# Nanobody design against a Ramlibacter surface antigen domain

The site on this surface antigen domain-containing protein from Ramlibacter mixes aliphatic, aromatic and charged groups across helices, strands and loops. A nanobody must cover the greasy parts without stripping water from polar groups that find no new partner.

Target sequence: MQPLAWTLLAGLGVACPLAWSQGVRSAQDTPLAMFDDEDIRLMQGAIQQALDSGQRVEWRNDKTRSRGTATPSPAATENCRNLAVENRHKSKVGNMKYQFCKVDGTWKAVS

Starting nanobody sequence: QVQLQESGGGLVQAGGSLRLSCAASGNIASILRMGWYRQAPGKEREFVAAIILEPLPVYADSVKGRFTISRDNAKNTVYLQMNSLKPEDTAVYYCASGSDTYWGQGTQVTVSS

All structures and outcomes here are predictions from a model, untested by experiment. Residues are numbered sequentially along each chain, without an antibody numbering scheme. The starting design, which had no reliable binding pose, was the first running best.

## 1. Ile52Leu, Leu53Tyr, Leu56Val

The CDR2 mutant Ile52Leu, Leu53Tyr, Leu56Val ranked worse than the start. Neither design could be placed reliably on the target, so contacts could not explain the difference.

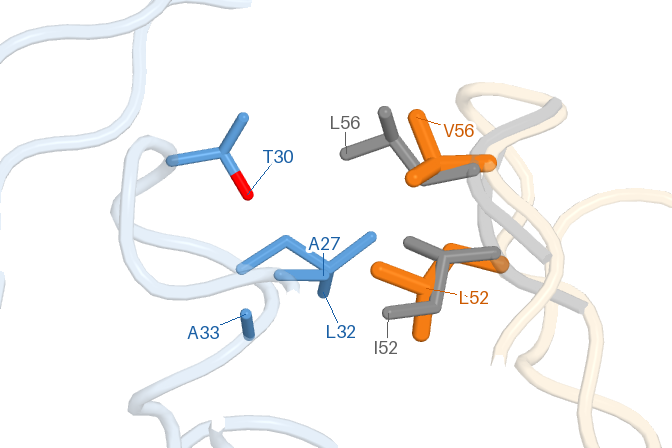
Ile52Leu and Leu56Val near target Thr30 and Leu32, with the old binder laid onto the new pose (old side chains gray, new ones orange, target residues blue). The close-ups each come from a single predicted structure, whose polar contacts are dashed; the description keeps to bonds found in a majority of the models.

## 2. Arg33Gly, Pro57Val, Val58Met

With Arg33Gly, Pro57Val and Val58Met, computed binding went down. Adding a glycine and removing a proline may have loosened the loops, but the pose remained too uncertain to tell.

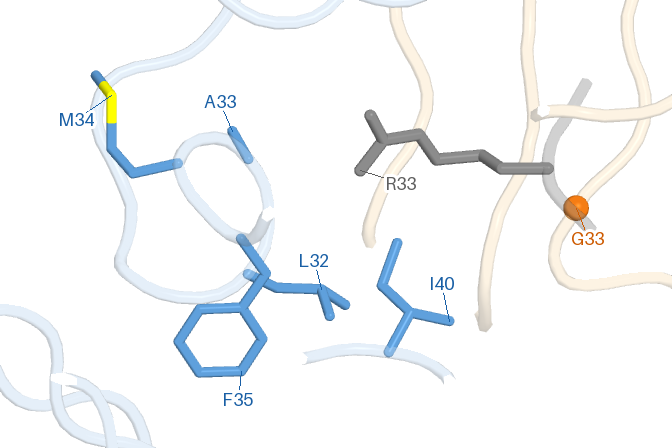
Arg33Gly near target Leu32, Phe35 and Ile40.

## 3. Leu32Phe, Arg33Ser, Ser99Leu

Combining Leu32Phe and Arg33Ser in CDR1 with Ser99Leu in CDR3 was predicted to be damaging. Again there was no dependable interface to interpret, and the start remained the running best.

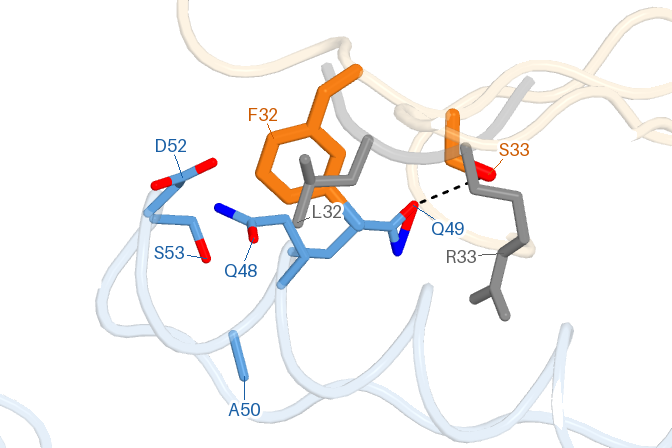
Leu32Phe and Arg33Ser near target Gln48, Gln49 and Asp52, with the old binder laid onto the new pose.

## 4. Pro55Asp, Val58Tyr, Gly98Ser

The mutant carrying Pro55Asp, Val58Tyr and Gly98Ser ranked better and became the running best. A credible pose emerged, with binder Tyr58 lying against target Thr30, Leu32 and Met96. Also in CDR2, Asp55 touched target Ala109 and hydrogen-bonded to its backbone, while Ser98 in CDR3 made no persistent contact. The tyrosine ring plausibly covered nonpolar surface beyond valine's reach, although no substitution could be credited alone.

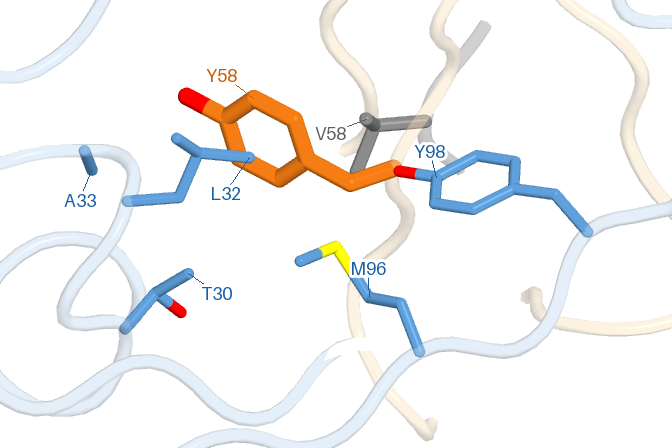
Val58Tyr near target Thr30, Leu32 and Met96.

## 5. Ile52Trp, Pro57Ala, Tyr58Glu

Together, Ile52Trp, Pro57Ala and Tyr58Glu were predicted to destabilize the complex severely. Binder Ile52 and Tyr58 had both rested on target Leu32, and binder Pro57 had made a backbone hydrogen bond to target Tyr98. The mutant had no trustworthy pose, perhaps because it brought both bulk and charge to a hydrophobic patch.

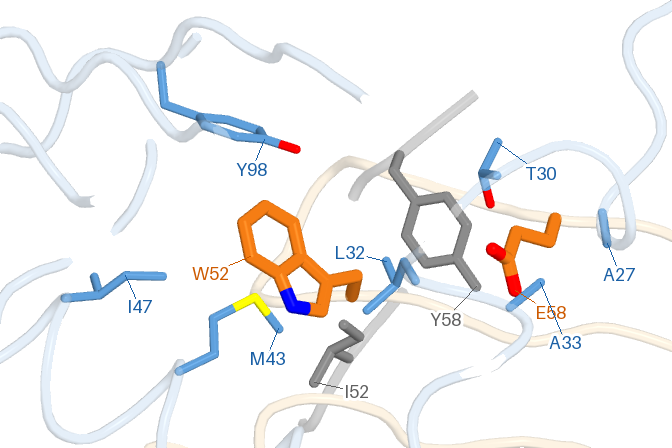
Ile52Trp and Tyr58Glu near target Leu32, Met43 and Tyr98.

## 6. Ile52Met, Tyr58Leu, Asp100Gly

Ile52Met, Tyr58Leu and Asp100Gly were expected to give a weaker binder. In a shifted pose, binder Leu58 kept target Leu32 but not Thr30 or Met96, and binder Met52 left target Leu32 to graze Ile40 and Gln44. Binder Phe47 lost target Ala27, while binder Leu53 traded packing on target Gln44 for a backbone hydrogen bond. Binder position 100 had no steady contact either way, so thinner CDR2 packing seemed the likelier cause.

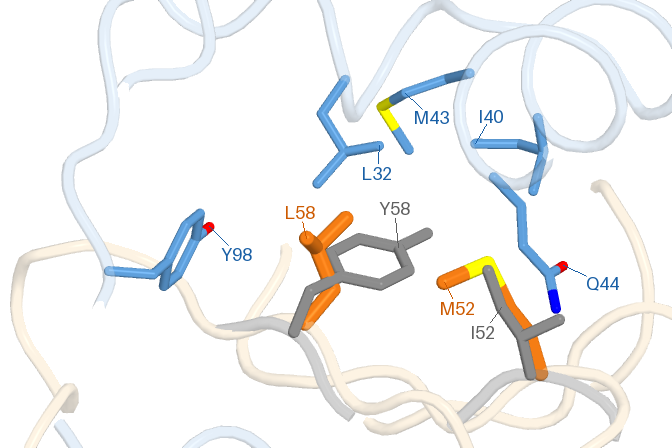
Tyr58Leu and Ile52Met near target Leu32, Ile40 and Gln44, with the old binder laid onto the new pose.

## 7. Leu32Trp, Asp55Met, Leu56Trp

Leu32Trp, Asp55Met and Leu56Trp sent computed binding sharply down. Previously, binder Leu32 had touched target Asp37, binder Asp55 had bonded to the target backbone, and binder Leu56 had leaned on target Tyr98 and Phe100. The mutant could not be placed with confidence. Crowding by the tryptophans or loss of the hydrogen bond may have contributed.

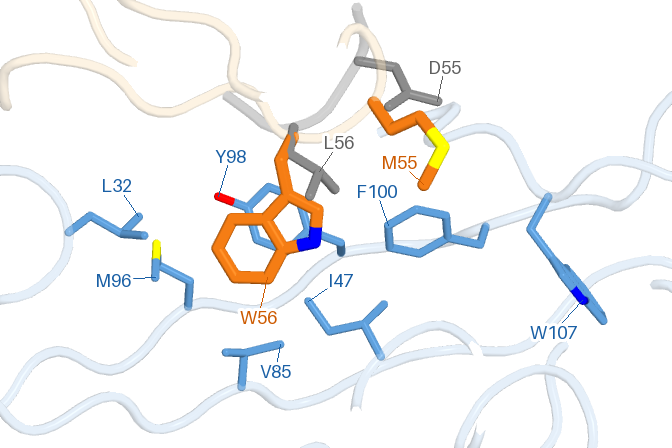
Leu56Trp and Asp55Met near target Tyr98, Phe100 and Trp107.

## 8. Leu32Pro, Arg33Met, Asp100Asn

The set Leu32Pro, Arg33Met and Asp100Asn was predicted to be advantageous and was carried forward. As the pose shifted, Pro32 in CDR1 kept leucine's contact with target Asp37 and added Ile40 and Arg41. Binder Met33 gave up arginine's hydrogen bonding to the backbone of target Leu32 and Phe35, instead nestling against target Leu32 and Ile40. Binder Asn100 only brushed target Ala33.

The backbone of binder Ser30 gained a hydrogen bond to target Arg41. Framework Tyr37 and Phe47 moved to target Ala33 and Thr30, respectively, and binder Tyr58 left that threonine. A closer fit of CDR1 against the target helix probably outweighed the lost contacts.

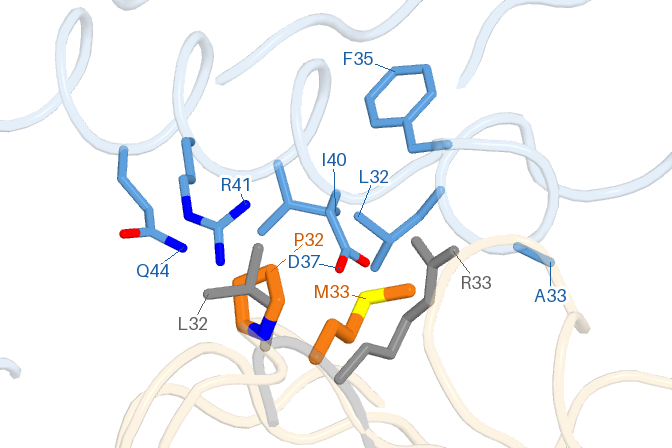
Arg33Met and Leu32Pro near target Leu32, Asp37, Ile40 and Arg41.

## 9. Ser99Lys

Ser99Lys alone ranked worse than the running best. This CDR3 residue still touched target Asp36, but its backbone no longer hydrogen-bonded to that of target Phe35. Lysine formed no salt bridge with the aspartate, and its length may have disturbed the close approach of the main chains.

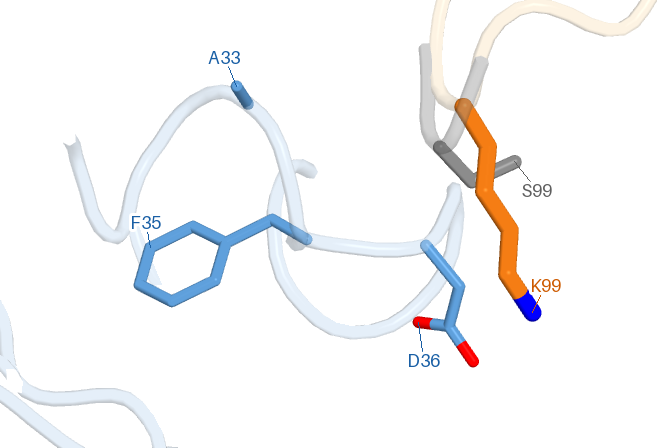
Ser99Lys near target Ala33, Phe35 and Asp36.

## 10. Ser30Tyr, Met33Tyr, Pro57Ile

Introducing Ser30Tyr, Met33Tyr and Pro57Ile was predicted to be highly damaging. Binder Ser30 and Pro57 had supplied backbone hydrogen bonds, and binder Met33 had fitted against target Leu32 and Ile40. No reliable pose remained. A rigid ring may suit that spot less well than flexible methionine, though the effects could not be separated.

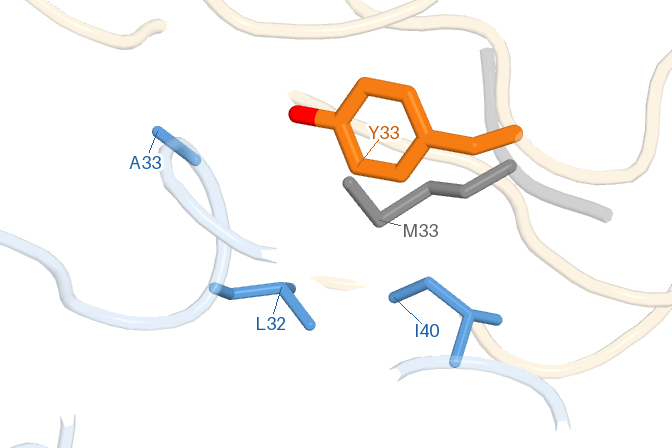
Met33Tyr near target Leu32, Ala33 and Ile40, with the mutant laid onto the earlier design's pose.

## 11. Pro32His, Pro57Ile, Tyr58Lys

With Pro32His, Pro57Ile and Tyr58Lys, the nanobody ranked far worse. Its pose became uncertain after losing the prolines that had met the target helix and target Tyr98. Greater loop flexibility could have contributed, as could a charge where binder Tyr58 had covered target Leu32 and Met96.

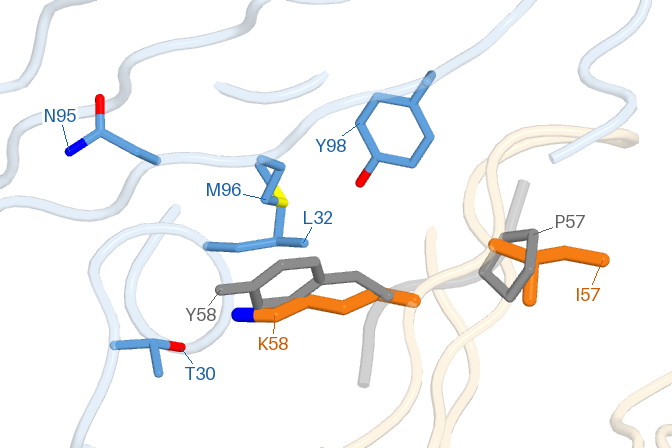
Tyr58Lys and Pro57Ile near target Leu32, Met96 and Tyr98.

## 12. Pro32Leu

The reversion Pro32Leu was expected to make a much weaker binder. Leucine still met target Asp37, Ile40 and Arg41, but the pose shifted, breaking the hydrogen bonds from binder Ser30 to target Arg41 and from binder Ser98 to target Asp37. This isolated the value of proline in this design: its compact, constrained ring likely positioned other residues for bonding.

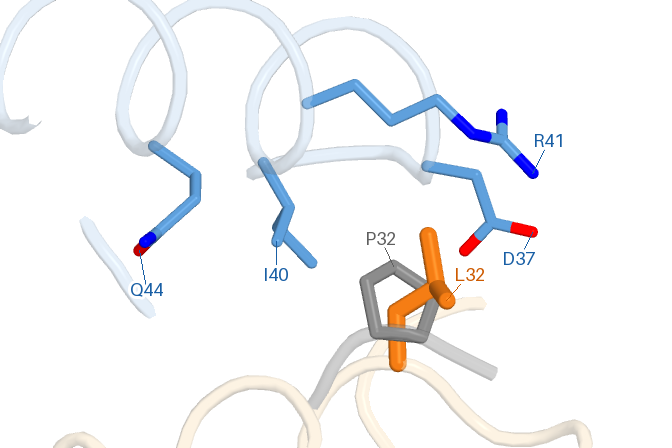
Pro32Leu near target Asp37, Ile40 and Arg41.

## 13. Pro57Tyr, Tyr58Trp, Ser99Ala

After Pro57Tyr, Tyr58Trp and Ser99Ala, computed binding fell steeply. Binder Tyr57 lost the backbone hydrogen bond to target Tyr98 and only skimmed that residue. Binder Trp58 kept target Leu32 and Met96 and added Asn87, while binder Ala99 preserved serine's contacts. The pose shifted and binder Ile52 lost target Met43, suggesting that the larger rings had displaced CDR2.

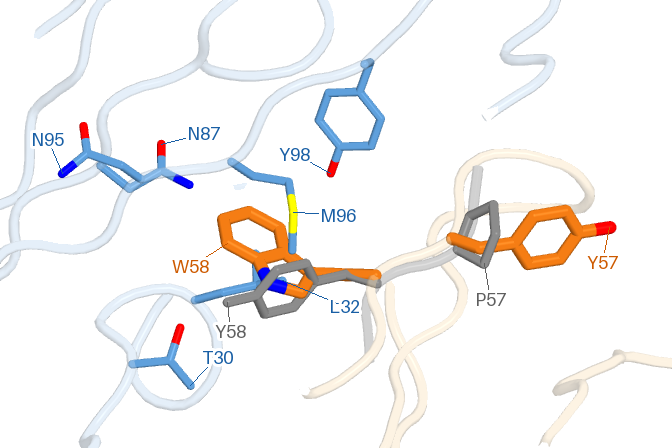
Tyr58Trp and Pro57Tyr near target Leu32, Asn87, Met96 and Tyr98.

## 14. Ile52Val

Ile52Val was predicted to destabilize the complex. Isoleucine had reached target Leu32, Met43 and Gln44, whereas valine met target Ile40 and Met43 in an altered pose. Being one carbon smaller, it apparently could not span the same hydrophobic surface.

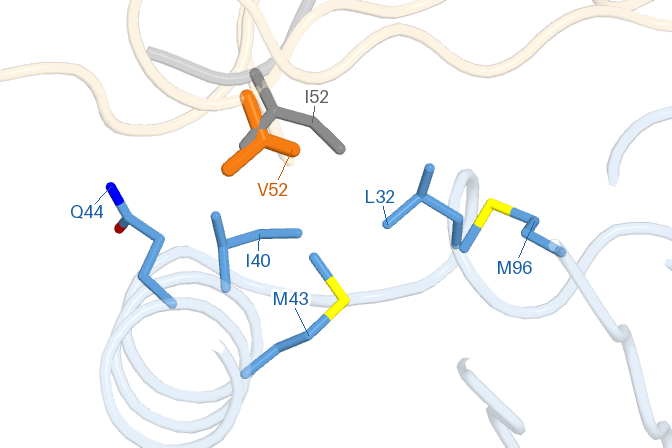
Ile52Val near target Leu32, Ile40, Met43 and Gln44.

## 15. Ser30Glu, Ile52Trp, Pro57Trp

The Ser30Glu, Ile52Trp, Pro57Trp mutant ranked far worse. Binder positions 30 and 57 kept their backbone hydrogen bonds, and Trp57 added target Ala109 and Ser111. Binder Trp52 contacted target Leu32, Met43, Ile47 and Met96 but left Gln44, while binder Leu56 lost target Tyr98. These contacts did not readily explain so large a drop.

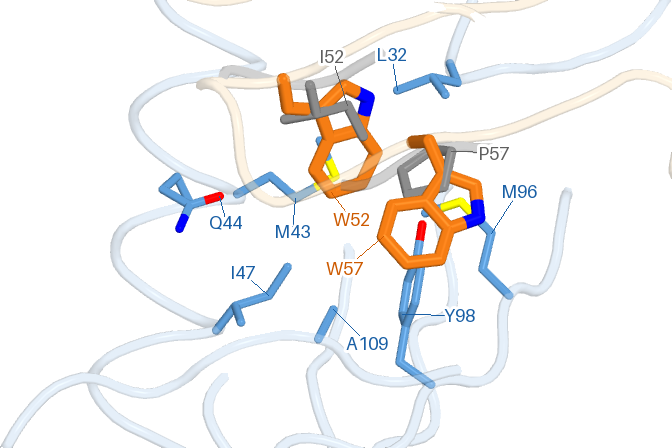
Ile52Trp and Pro57Trp near target Met43, Ile47, Tyr98 and Ala109.

## 16. Leu53Gly

With Leu53Gly, computed binding went up greatly, and the mutant became the running best. Leucine in CDR2 had pressed against target Gln44, which glycine scarcely reached, and the pose shifted. Reduced contact alone did not explain the gain. Glycine may have relieved crowding beside a polar residue or allowed a more favorable backbone turn.

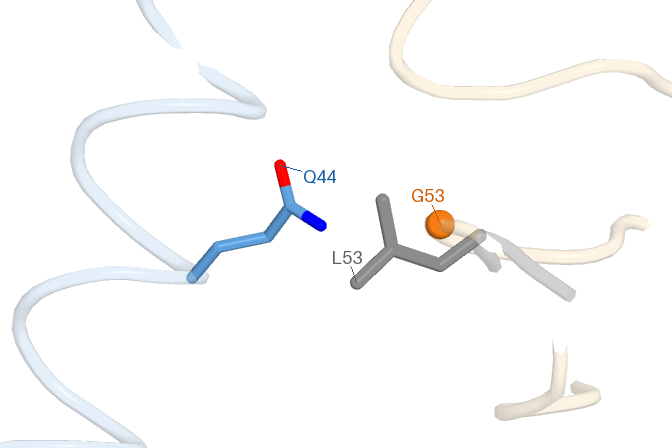
Leu53Gly near target Gln44.

## The resulting design

Mutant 16 was the best overall, ranking far better than the start with a confidently predicted interface. It carried Leu32Pro, Arg33Met, Leu53Gly, Pro55Asp, Val58Tyr, Gly98Ser and Asp100Asn.

Final sequence: QVQLQESGGGLVQAGGSLRLSCAASGNIASIPMMGWYRQAPGKEREFVAAIIGEDLPYYADSVKGRFTISRDNAKNTVYLQMNSLKPEDTAVYYCASSSNTYWGQGTQVTVSS

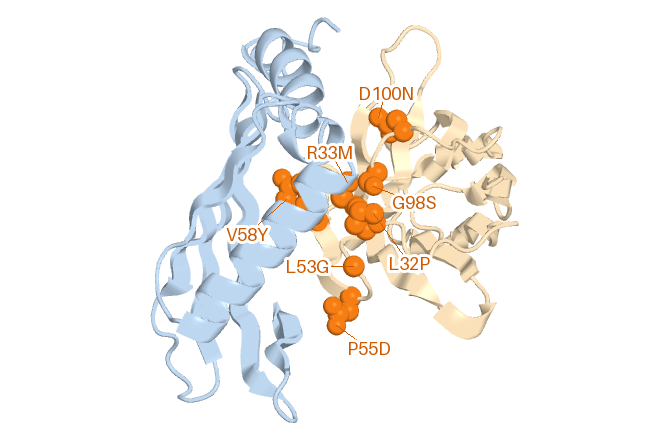
The whole final complex, with the target pale blue, the binder pale orange and side chains that differ from the start as orange spheres.

## What this target wants from a binder

The predictions favored closely fitted nonpolar cover over target Leu32, Ile40, Met43 and Met96. The binder supplied it with flexible Met33, branched Ile52 and aromatic Tyr58. Alongside, binder Leu56 met target Tyr98 and Phe100, and the framework aromatics Tyr37 and Phe47 met target Ala33.

Polar contacts completed the modelled interface. The backbones of binder Ser30 and Pro57 bonded to target Arg41 and Tyr98, respectively, binder Ser98 bonded to target Asp37, and binder Asp55 formed a salt bridge with target Lys108.

Single substitutions gave the clearest preferences in the binder: proline over leucine at 32, isoleucine over valine at 52, glycine over leucine at 53, and serine over lysine at 99. Combined mutants argued, less directly, against charge at 58, replacing Pro57, and large aromatics at 32, 33, 52 or 56. Overall, the predictions favored well-shaped loops and side chains of the right reach over added bulk.